Biochemist: The surface this antibody Fv covers is a patch of helices and loops on a RelE/ParE family toxin from a Dyadobacter type II toxin-antitoxin system.

The target, possibly one domain of the toxin, is: MAAYRLKFTPEAILDISEASEYYESEKPGLGRRFKALVKGKLILIKESPLIYEVKYGDVRFAMVDFFPYSIHFTVNSPAHIIQVHAVLCQYRNPSKFWKGFDS

The starting Fv is: VH: QVQLVQSGAEVKKPGASVKVSCKASGYSIEQGSINWVRQAPGQGLEWMGWIMPVPGTTNYAQKVQGRVTMTADTSTSTAYMDLRSLRSDDTAVYYCAREDFKSPPLGMDVWGQGTTVTVSS VL: DIVMTQTPLSLSVTPGQPASISCKSSQSVVISFGINKLYWYLQKPGQPPQLLIYKASNRFSGVPDRFSGSGSGTDFTLKISRVEAEDVGIYYCMQALNGRYTFGQGTKVEIK

In silico complex, binder last:
Amino acid sequence: MAAYRLKFTPEAILDISEASEYYESEKPGLGRRFKALVKGKLILIKESPLIYEVKYGDVRFAMVDFFPYSIHFTVNSPAHIIQVHAVLCQYRNPSKFWKGFDS
Amino acid sequence: QVQLVQSGAEVKKPGASVKVSCKASGYSIEQGSINWVRQAPGQGLEWMGWIMPVPGTTNYAQKVQGRVTMTADTSTSTAYMDLRSLRSDDTAVYYCAREDFKSPPLGMDVWGQGTTVTVSS
Amino acid sequence: DIVMTQTPLSLSVTPGQPASISCKSSQSVVISFGINKLYWYLQKPGQPPQLLIYKASNRFSGVPDRFSGSGSGTDFTLKISRVEAEDVGIYYCMQALNGRYTFGQGTKVEIK
């Protein structure tokens, strides 16, 4: 059985790096912790992508453990490709969330 | 309801050690860090360090570096601060205080009730 | 370590009058995105400290709007627009840059 391949949009790559940079600035090692948890969830997604519920359109999402972020992806089963589109904060305005603005 | 409950008062002799516990409820300690802050009688607050229980990362204040160990047991939701080679100027109230990273980062938003440690000959 | 200096160290205020506490850091406490890693705590008599202001100017949940924080870089101010009896205690600023925290000396606020 062919394994799924992960592909990332430029937007998803930027999402991960910006969140990691923010968390690292809050505490040394926290950005590295964030990236490790994203990687761990991506491994689970790669192993069993279809167990994650479709939320809108053909997009599925999986929660990053311990952080208010989710990984948004689509599955092309015939091609065995998982396209990661975004890694988003659950709060509406992440920069205001980071600065401490209550919304 | 998030709460931190600390172990009871301790009386120690110089040269001994003390281990203060801080039991958390109402949230997962895996999602944040636990700070330890002490206050000598009539004095201000002094930060001693923190632990991020997962993966166990610590950062200690220079003044106590080498004498302090902070640990956490996620299965019991309890953080510990072990201070060794006690001196009379370690007499203080010791507080634990959490930082939570699942919510917007707010600093030390929940504090324990404090544990009085008295070091006397 | 970053030294935090509060002024005044003691303040006696007539009820209903404003109070202002200054906090200066020995170096800038700004991180990425213009965030000031500066916090204010109140320790009421016989109680543990409690968070009032986070990231220089944000009131913590449940803190009355008579409390306000301002400043950036190295110079910060906590203001109480109308001091009430429940505001008595010791106020501390704290910096949190690079995961290494230091408190100011504290400012005791009393009602006269």

How do they meet?

Structural biologist: Every structure and outcome here is a model's prediction, plausible but untested by experiment. Broadly, the heavy chain covers target K27, R33, F66 and F97, and the light chain covers target Y22, E26 and W98. Numbering is sequential along each chain, and residues not marked heavy or light are the target's.

Biochemist: What does heavy M52F+S103T do?

Structural biologist: It gives a better predicted binder, which becomes the running best. In CDR-H2, methionine lies against K27, while phenylalanine also reaches G29 and L30. The CDR-H3 threonine only grazes Y91 and F97, and heavy S33 gains a hydrogen bond to K27. The ring's broader coverage may explain the gain, though the swaps aren't separated.

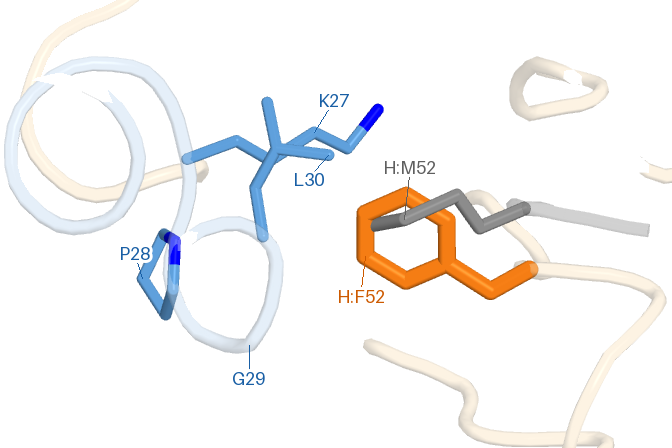
Heavy M52F beside target K27, P28, G29 and L30, with the old side chain gray, the new one orange and target residues blue. Only one of the repeated predictions is pictured each time, with dashes for its possible hydrogen bonds; the discussion ignores those that don't recur across predictions.

Biochemist: And heavy T103Y + light G99I?

Structural biologist: That mutant is inferior by the score. Tyrosine skims Y91 and F97 just as threonine does. The CDR-L3 isoleucine settles against P28, but heavy P105 loses F97. Either larger residue might disturb its loop.

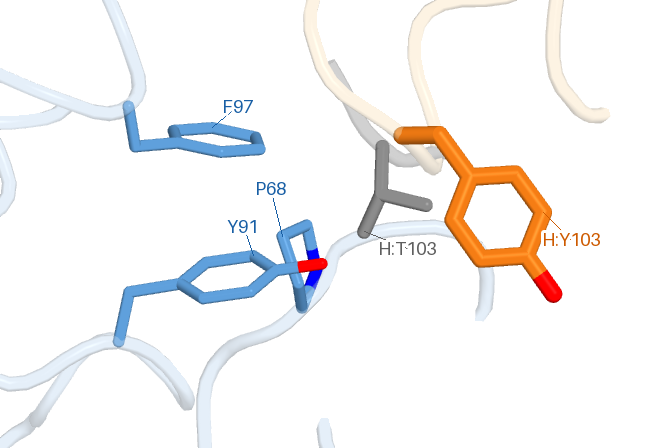
Heavy T103Y near target P68, Y91 and F97.

Biochemist: What about heavy V54N + light I31N?

Structural biologist: By the model it is more likely to bind, so both swaps carry forward. Heavy N54 keeps valine's contact with R33 and adds a hydrogen bond through its own backbone. In CDR-L1, light N31 trades packing against S25 and E26 for a hydrogen bond to S25. Polar residues may suit these polar neighbors, but neither earns the credit alone.

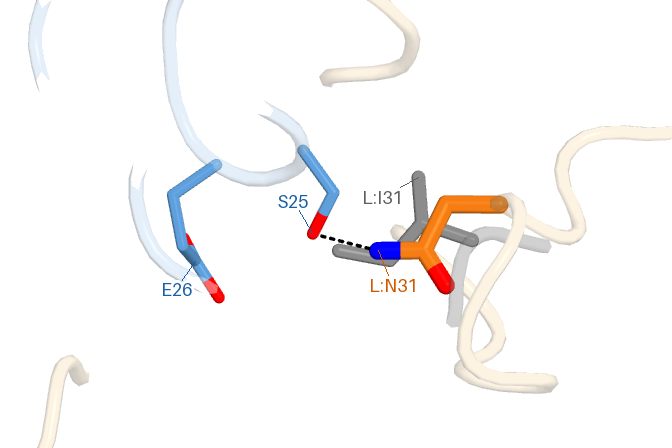
Light I31N beside target S25 and E26.

Biochemist: How does heavy F101Y+P105I fare?

Structural biologist: About level by the score, so the running best stands. In CDR-H3, tyrosine keeps L30 and exchanges K27 for F67. Isoleucine gives up proline's contacts with Y22, E26 and F97, while heavy E30 gains a salt bridge to R33. Gains and losses may cancel.

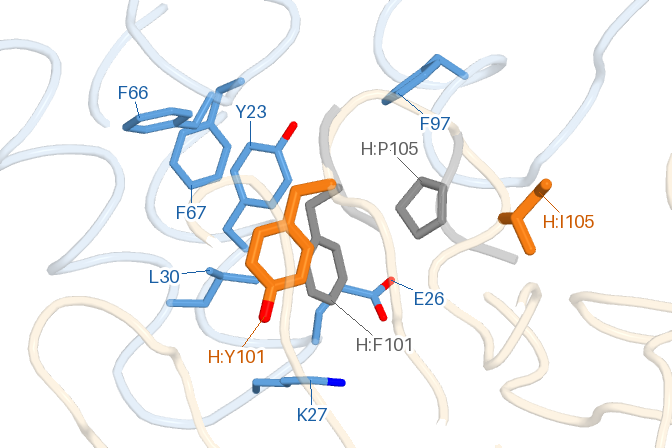
Heavy F101Y+P105I among target E26, K27, L30, F67 and F97.

Biochemist: And heavy K102R?

Structural biologist: A poorer predicted binder. This CDR-H3 lysine rests against both F66 and F67, whereas arginine retains only F66. The charge is unchanged, so shape probably matters here.

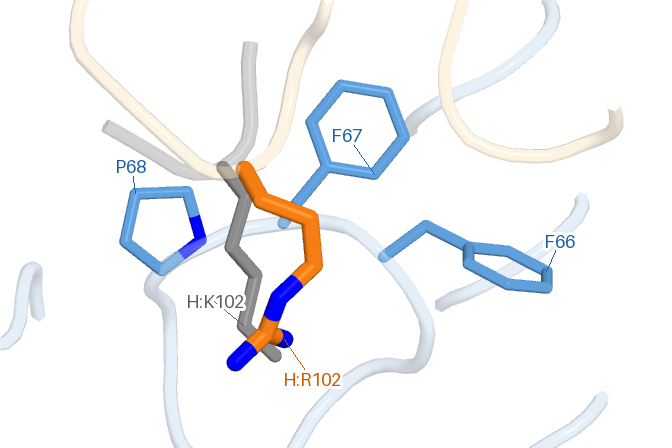
Heavy K102R beside target F66, F67 and P68.

Biochemist: What happens with heavy P105I alone?

Structural biologist: It is superior by the score and becomes the running best. Proline touches Y22, E26 and F97, yet isoleucine makes no lasting contact. Elsewhere, heavy F101 shifts from K27 to F67, heavy P104 reaches G100, and heavy E30 forms the salt bridge with R33. Removing proline's constraint may let the loop settle differently. This also suggests heavy F101Y offsets the benefit in the earlier pair.

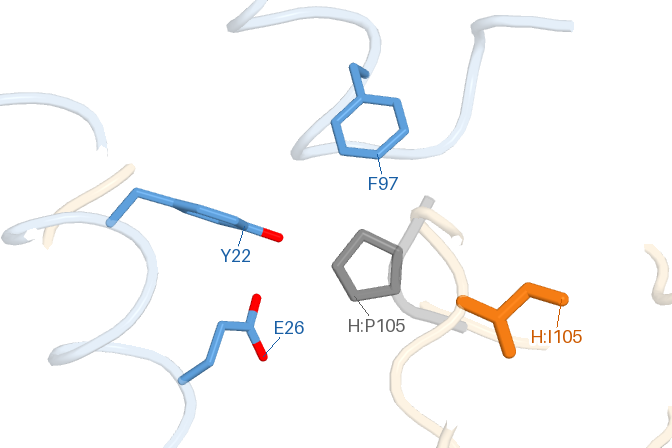
Heavy P105I near target Y22, E26 and F97.

Biochemist: How about heavy Q31W?

Structural biologist: The model finds it far less likely to bind. Both side chains meet F66 from CDR-H1, but with tryptophan, heavy E30 loses its salt bridge and heavy K102 loses F67. The bulky ring seems to unsettle its neighbors.

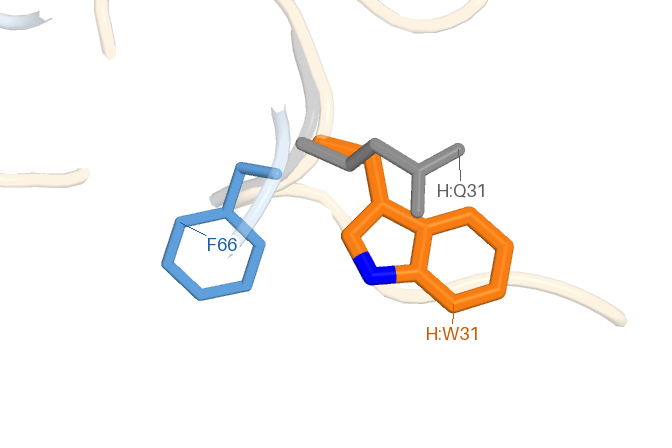
Heavy Q31W beside target F66.

Biochemist: And light N98R?

Structural biologist: Essentially unchanged by the score, and not kept. Either residue at this CDR-L3 position only brushes S25, E26 and P28, and the new positive charge forms no salt bridge.

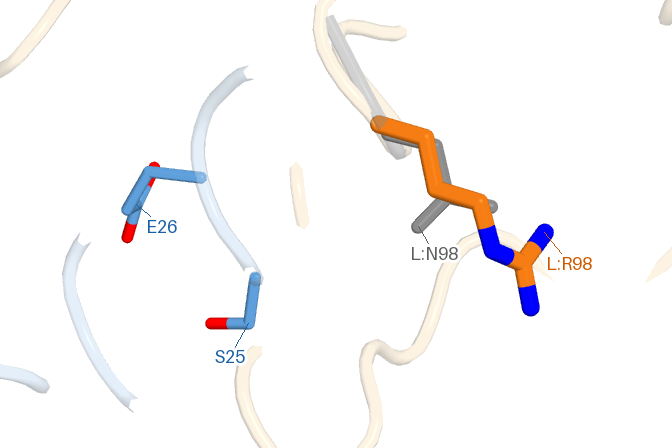
Light N98R near target S25 and E26.

Biochemist: What does heavy L106R do?

Structural biologist: It makes a much poorer predicted binder. The CDR-H3 leucine sits against Y22 and E26. Arginine gains a salt bridge to E26 but leaves Y22, and light K55 loses its hydrogen bond to Y22. Light K37 and light K55 already pair with E26, so another cation probably crowds them.

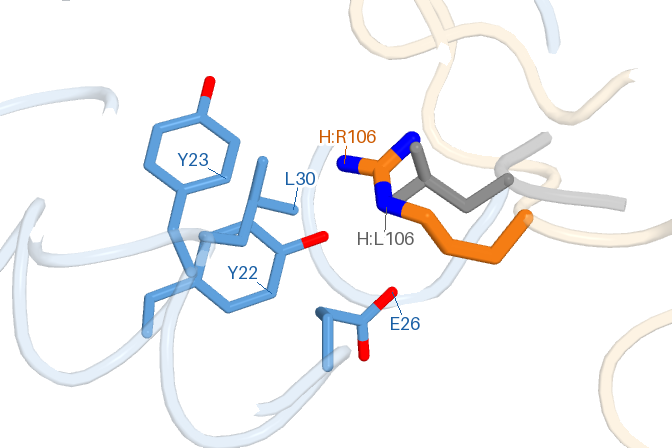
Heavy L106R among target Y22, Y23, E26 and L30.

Biochemist: And light F33V+N98W?

Structural biologist: By the score, it's inferior to the running best. The CDR-L1 phenylalanine spans E21, Y22, S25 and W98, while valine reaches only Y22. The new tryptophan stays on the fringe, near S25 and P28. Lost aromatic coverage is the likelier cause, though it isn't isolated.

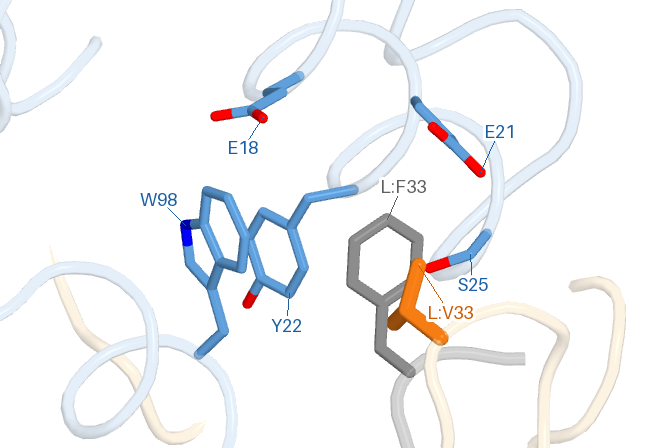
Light F33V among target E21, Y22, S25 and W98.

Biochemist: What about heavy F101E + light S32A?

Structural biologist: Binding is far less likely, by the model. Glutamate keeps F67 and forms a salt bridge with R33, but drops the ring's contact with L30, and heavy E30 loses its own bridge to R33. The CDR-L1 alanine gives up only a faint touch on S25. I suspect a charge fits this hydrophobic patch poorly, although both swaps could contribute.

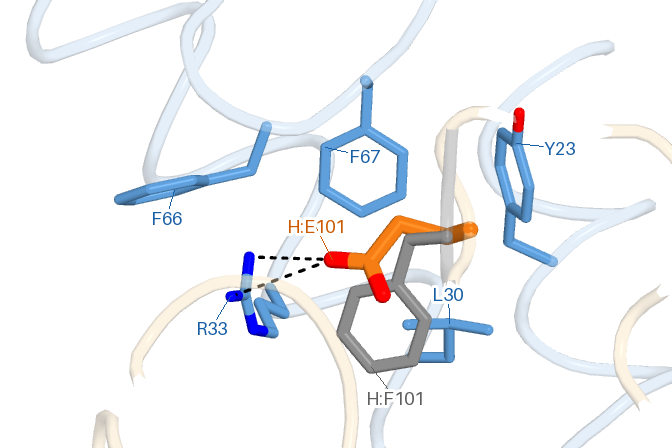
Heavy F101E among target L30, R33, F66 and F67.

Biochemist: And heavy S33R?

Structural biologist: Far inferior by the score. The small CDR-H1 serine sits just within reach of K27. With arginine, the model can't place the antibody reliably, so there are no new contacts to interpret. Crowding or repulsion from K27 is only a guess.

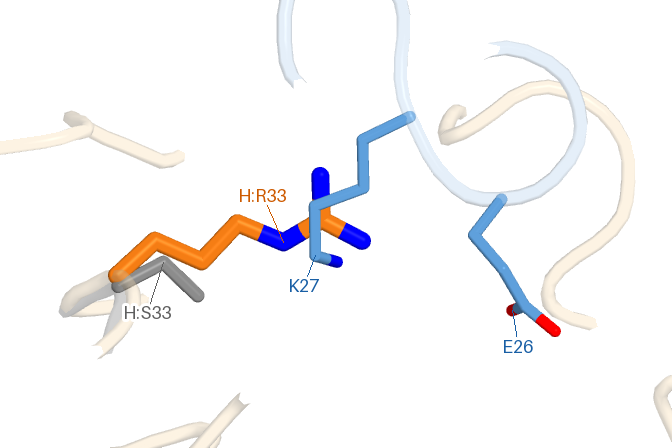
Heavy S33R laid onto the earlier design's pose, near target E26 and K27.

Biochemist: How does heavy W50L+N54Q come out?

Structural biologist: As a much poorer predicted binder. In CDR-H2, tryptophan covers K27 and P28, leucine keeps only K27, and heavy F52 slips off G29. Glutamine preserves asparagine's contacts with R33, which points tentatively to the missing tryptophan.

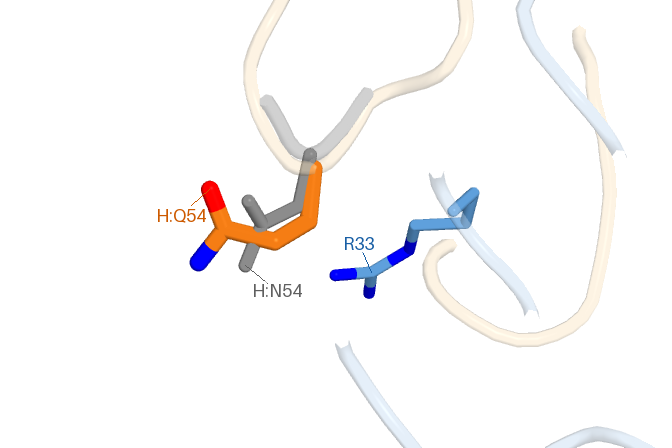
Heavy N54Q beside target R33.

Biochemist: And heavy F52P?

Structural biologist: That mutant is less likely to bind, by the model. Phenylalanine lies across K27, G29 and L30, while proline holds none of them. This single swap supports the idea that the ring's coverage matters, although proline may also distort the backbone.

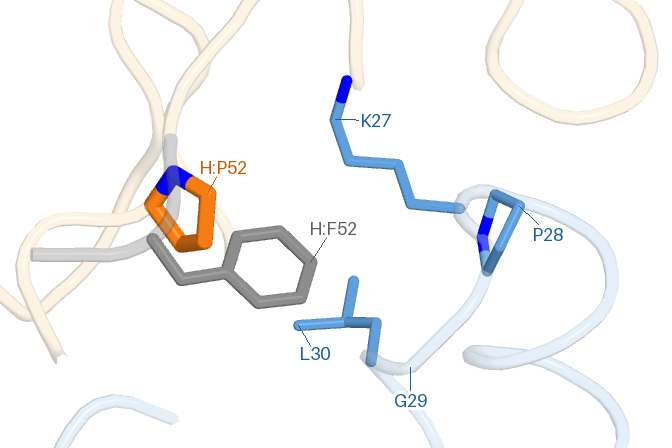
Heavy F52P beside target K27, P28, G29 and L30.

Biochemist: What about heavy Q31L + light K55Q?

Structural biologist: The score puts it far below the running best. In CDR-L2, light K55 forms a salt bridge with E26 and hydrogen bonds to Y22 and the W98 backbone. Glutamine loses them all. Leucine still meets F66, but heavy K102 loses F67, as it does with heavy Q31W, so both swaps may hurt.

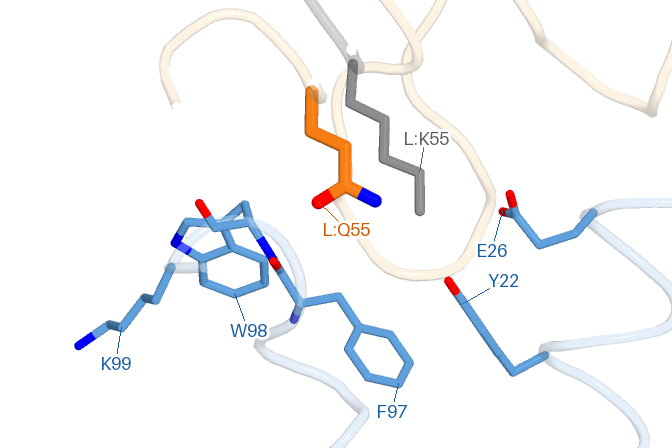
Light K55Q among target Y22, E26, F97 and W98.

Biochemist: And heavy N54R + light I31N's position changed again, as light N31Y?

Structural biologist: It is a far poorer predicted binder. Arginine keeps the backbone hydrogen bond to R33 but brings like charges together. Tyrosine leans on S25, where asparagine now sits only loosely, and light G99 loses a backbone hydrogen bond with E26. Repulsion and added bulk are both plausible causes.

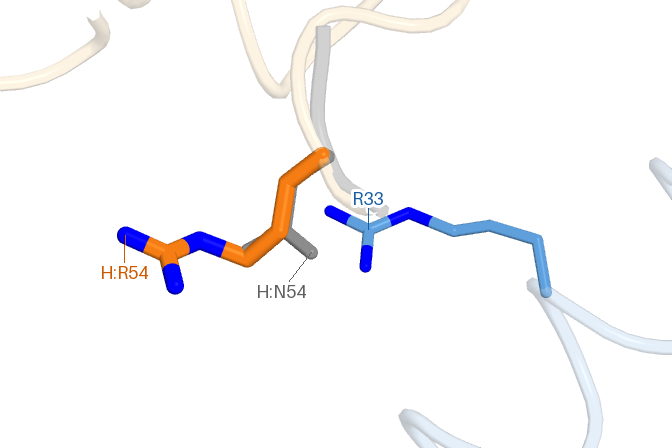
Heavy N54R beside target R33.

Biochemist: Which design is best overall?

Structural biologist: The one carrying heavy M52F+V54N+S103T+P105I and light I31N. It is a far better predicted binder than the start, with a confidently modelled interface.

Its sequence is: VH: QVQLVQSGAEVKKPGASVKVSCKASGYSIEQGSINWVRQAPGQGLEWMGWIFPNPGTTNYAQKVQGRVTMTADTSTSTAYMDLRSLRSDDTAVYYCAREDFKTPILGMDVWGQGTTVTVSS VL: DIVMTQTPLSLSVTPGQPASISCKSSQSVVNSFGINKLYWYLQKPGQPPQLLIYKASNRFSGVPDRFSGSGSGTDFTLKISRVEAEDVGIYYCMQALNGRYTFGQGTKVEIK

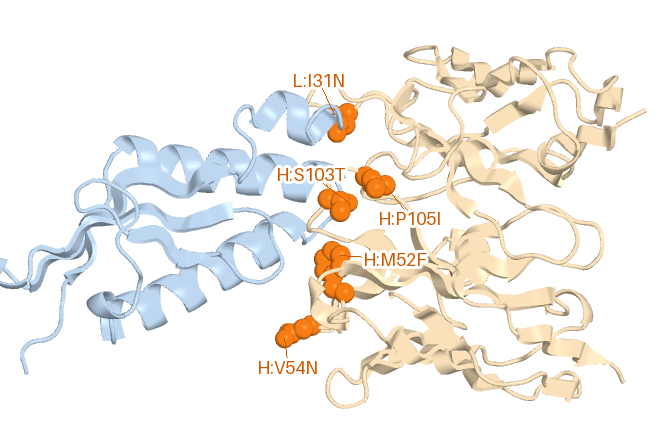
The final complex, with the target pale blue, the binder pale orange and side chains that differ from the start as orange spheres.

Biochemist: So what does this target want from a binder?

Structural biologist: The predictions favor broad aromatic cover: heavy W50 and heavy F52 over the stretch from K27 to L30, heavy F101 against L30 and F67, and light F33 across Y22 and W98. They also favor matched charges, with light K37 and light K55 at E26, heavy E99 at K27, and heavy E30 at R33. Heavy K102 suits F66 and F67, and heavy L106 suits Y22. Neutral asparagines do well at heavy 54 and light 31, and isoleucine beats proline at heavy 105. Several of these preferences rest on paired swaps or on contacts alone.

The predictions argue against arginine at heavy 33, 102 or 106, tryptophan at heavy 31 and proline at heavy 52. Less certainly, they discourage shrinking the aromatic residues or placing a cation beside R33. A new salt bridge is no assurance of better predicted binding when it comes at the cost of existing packing.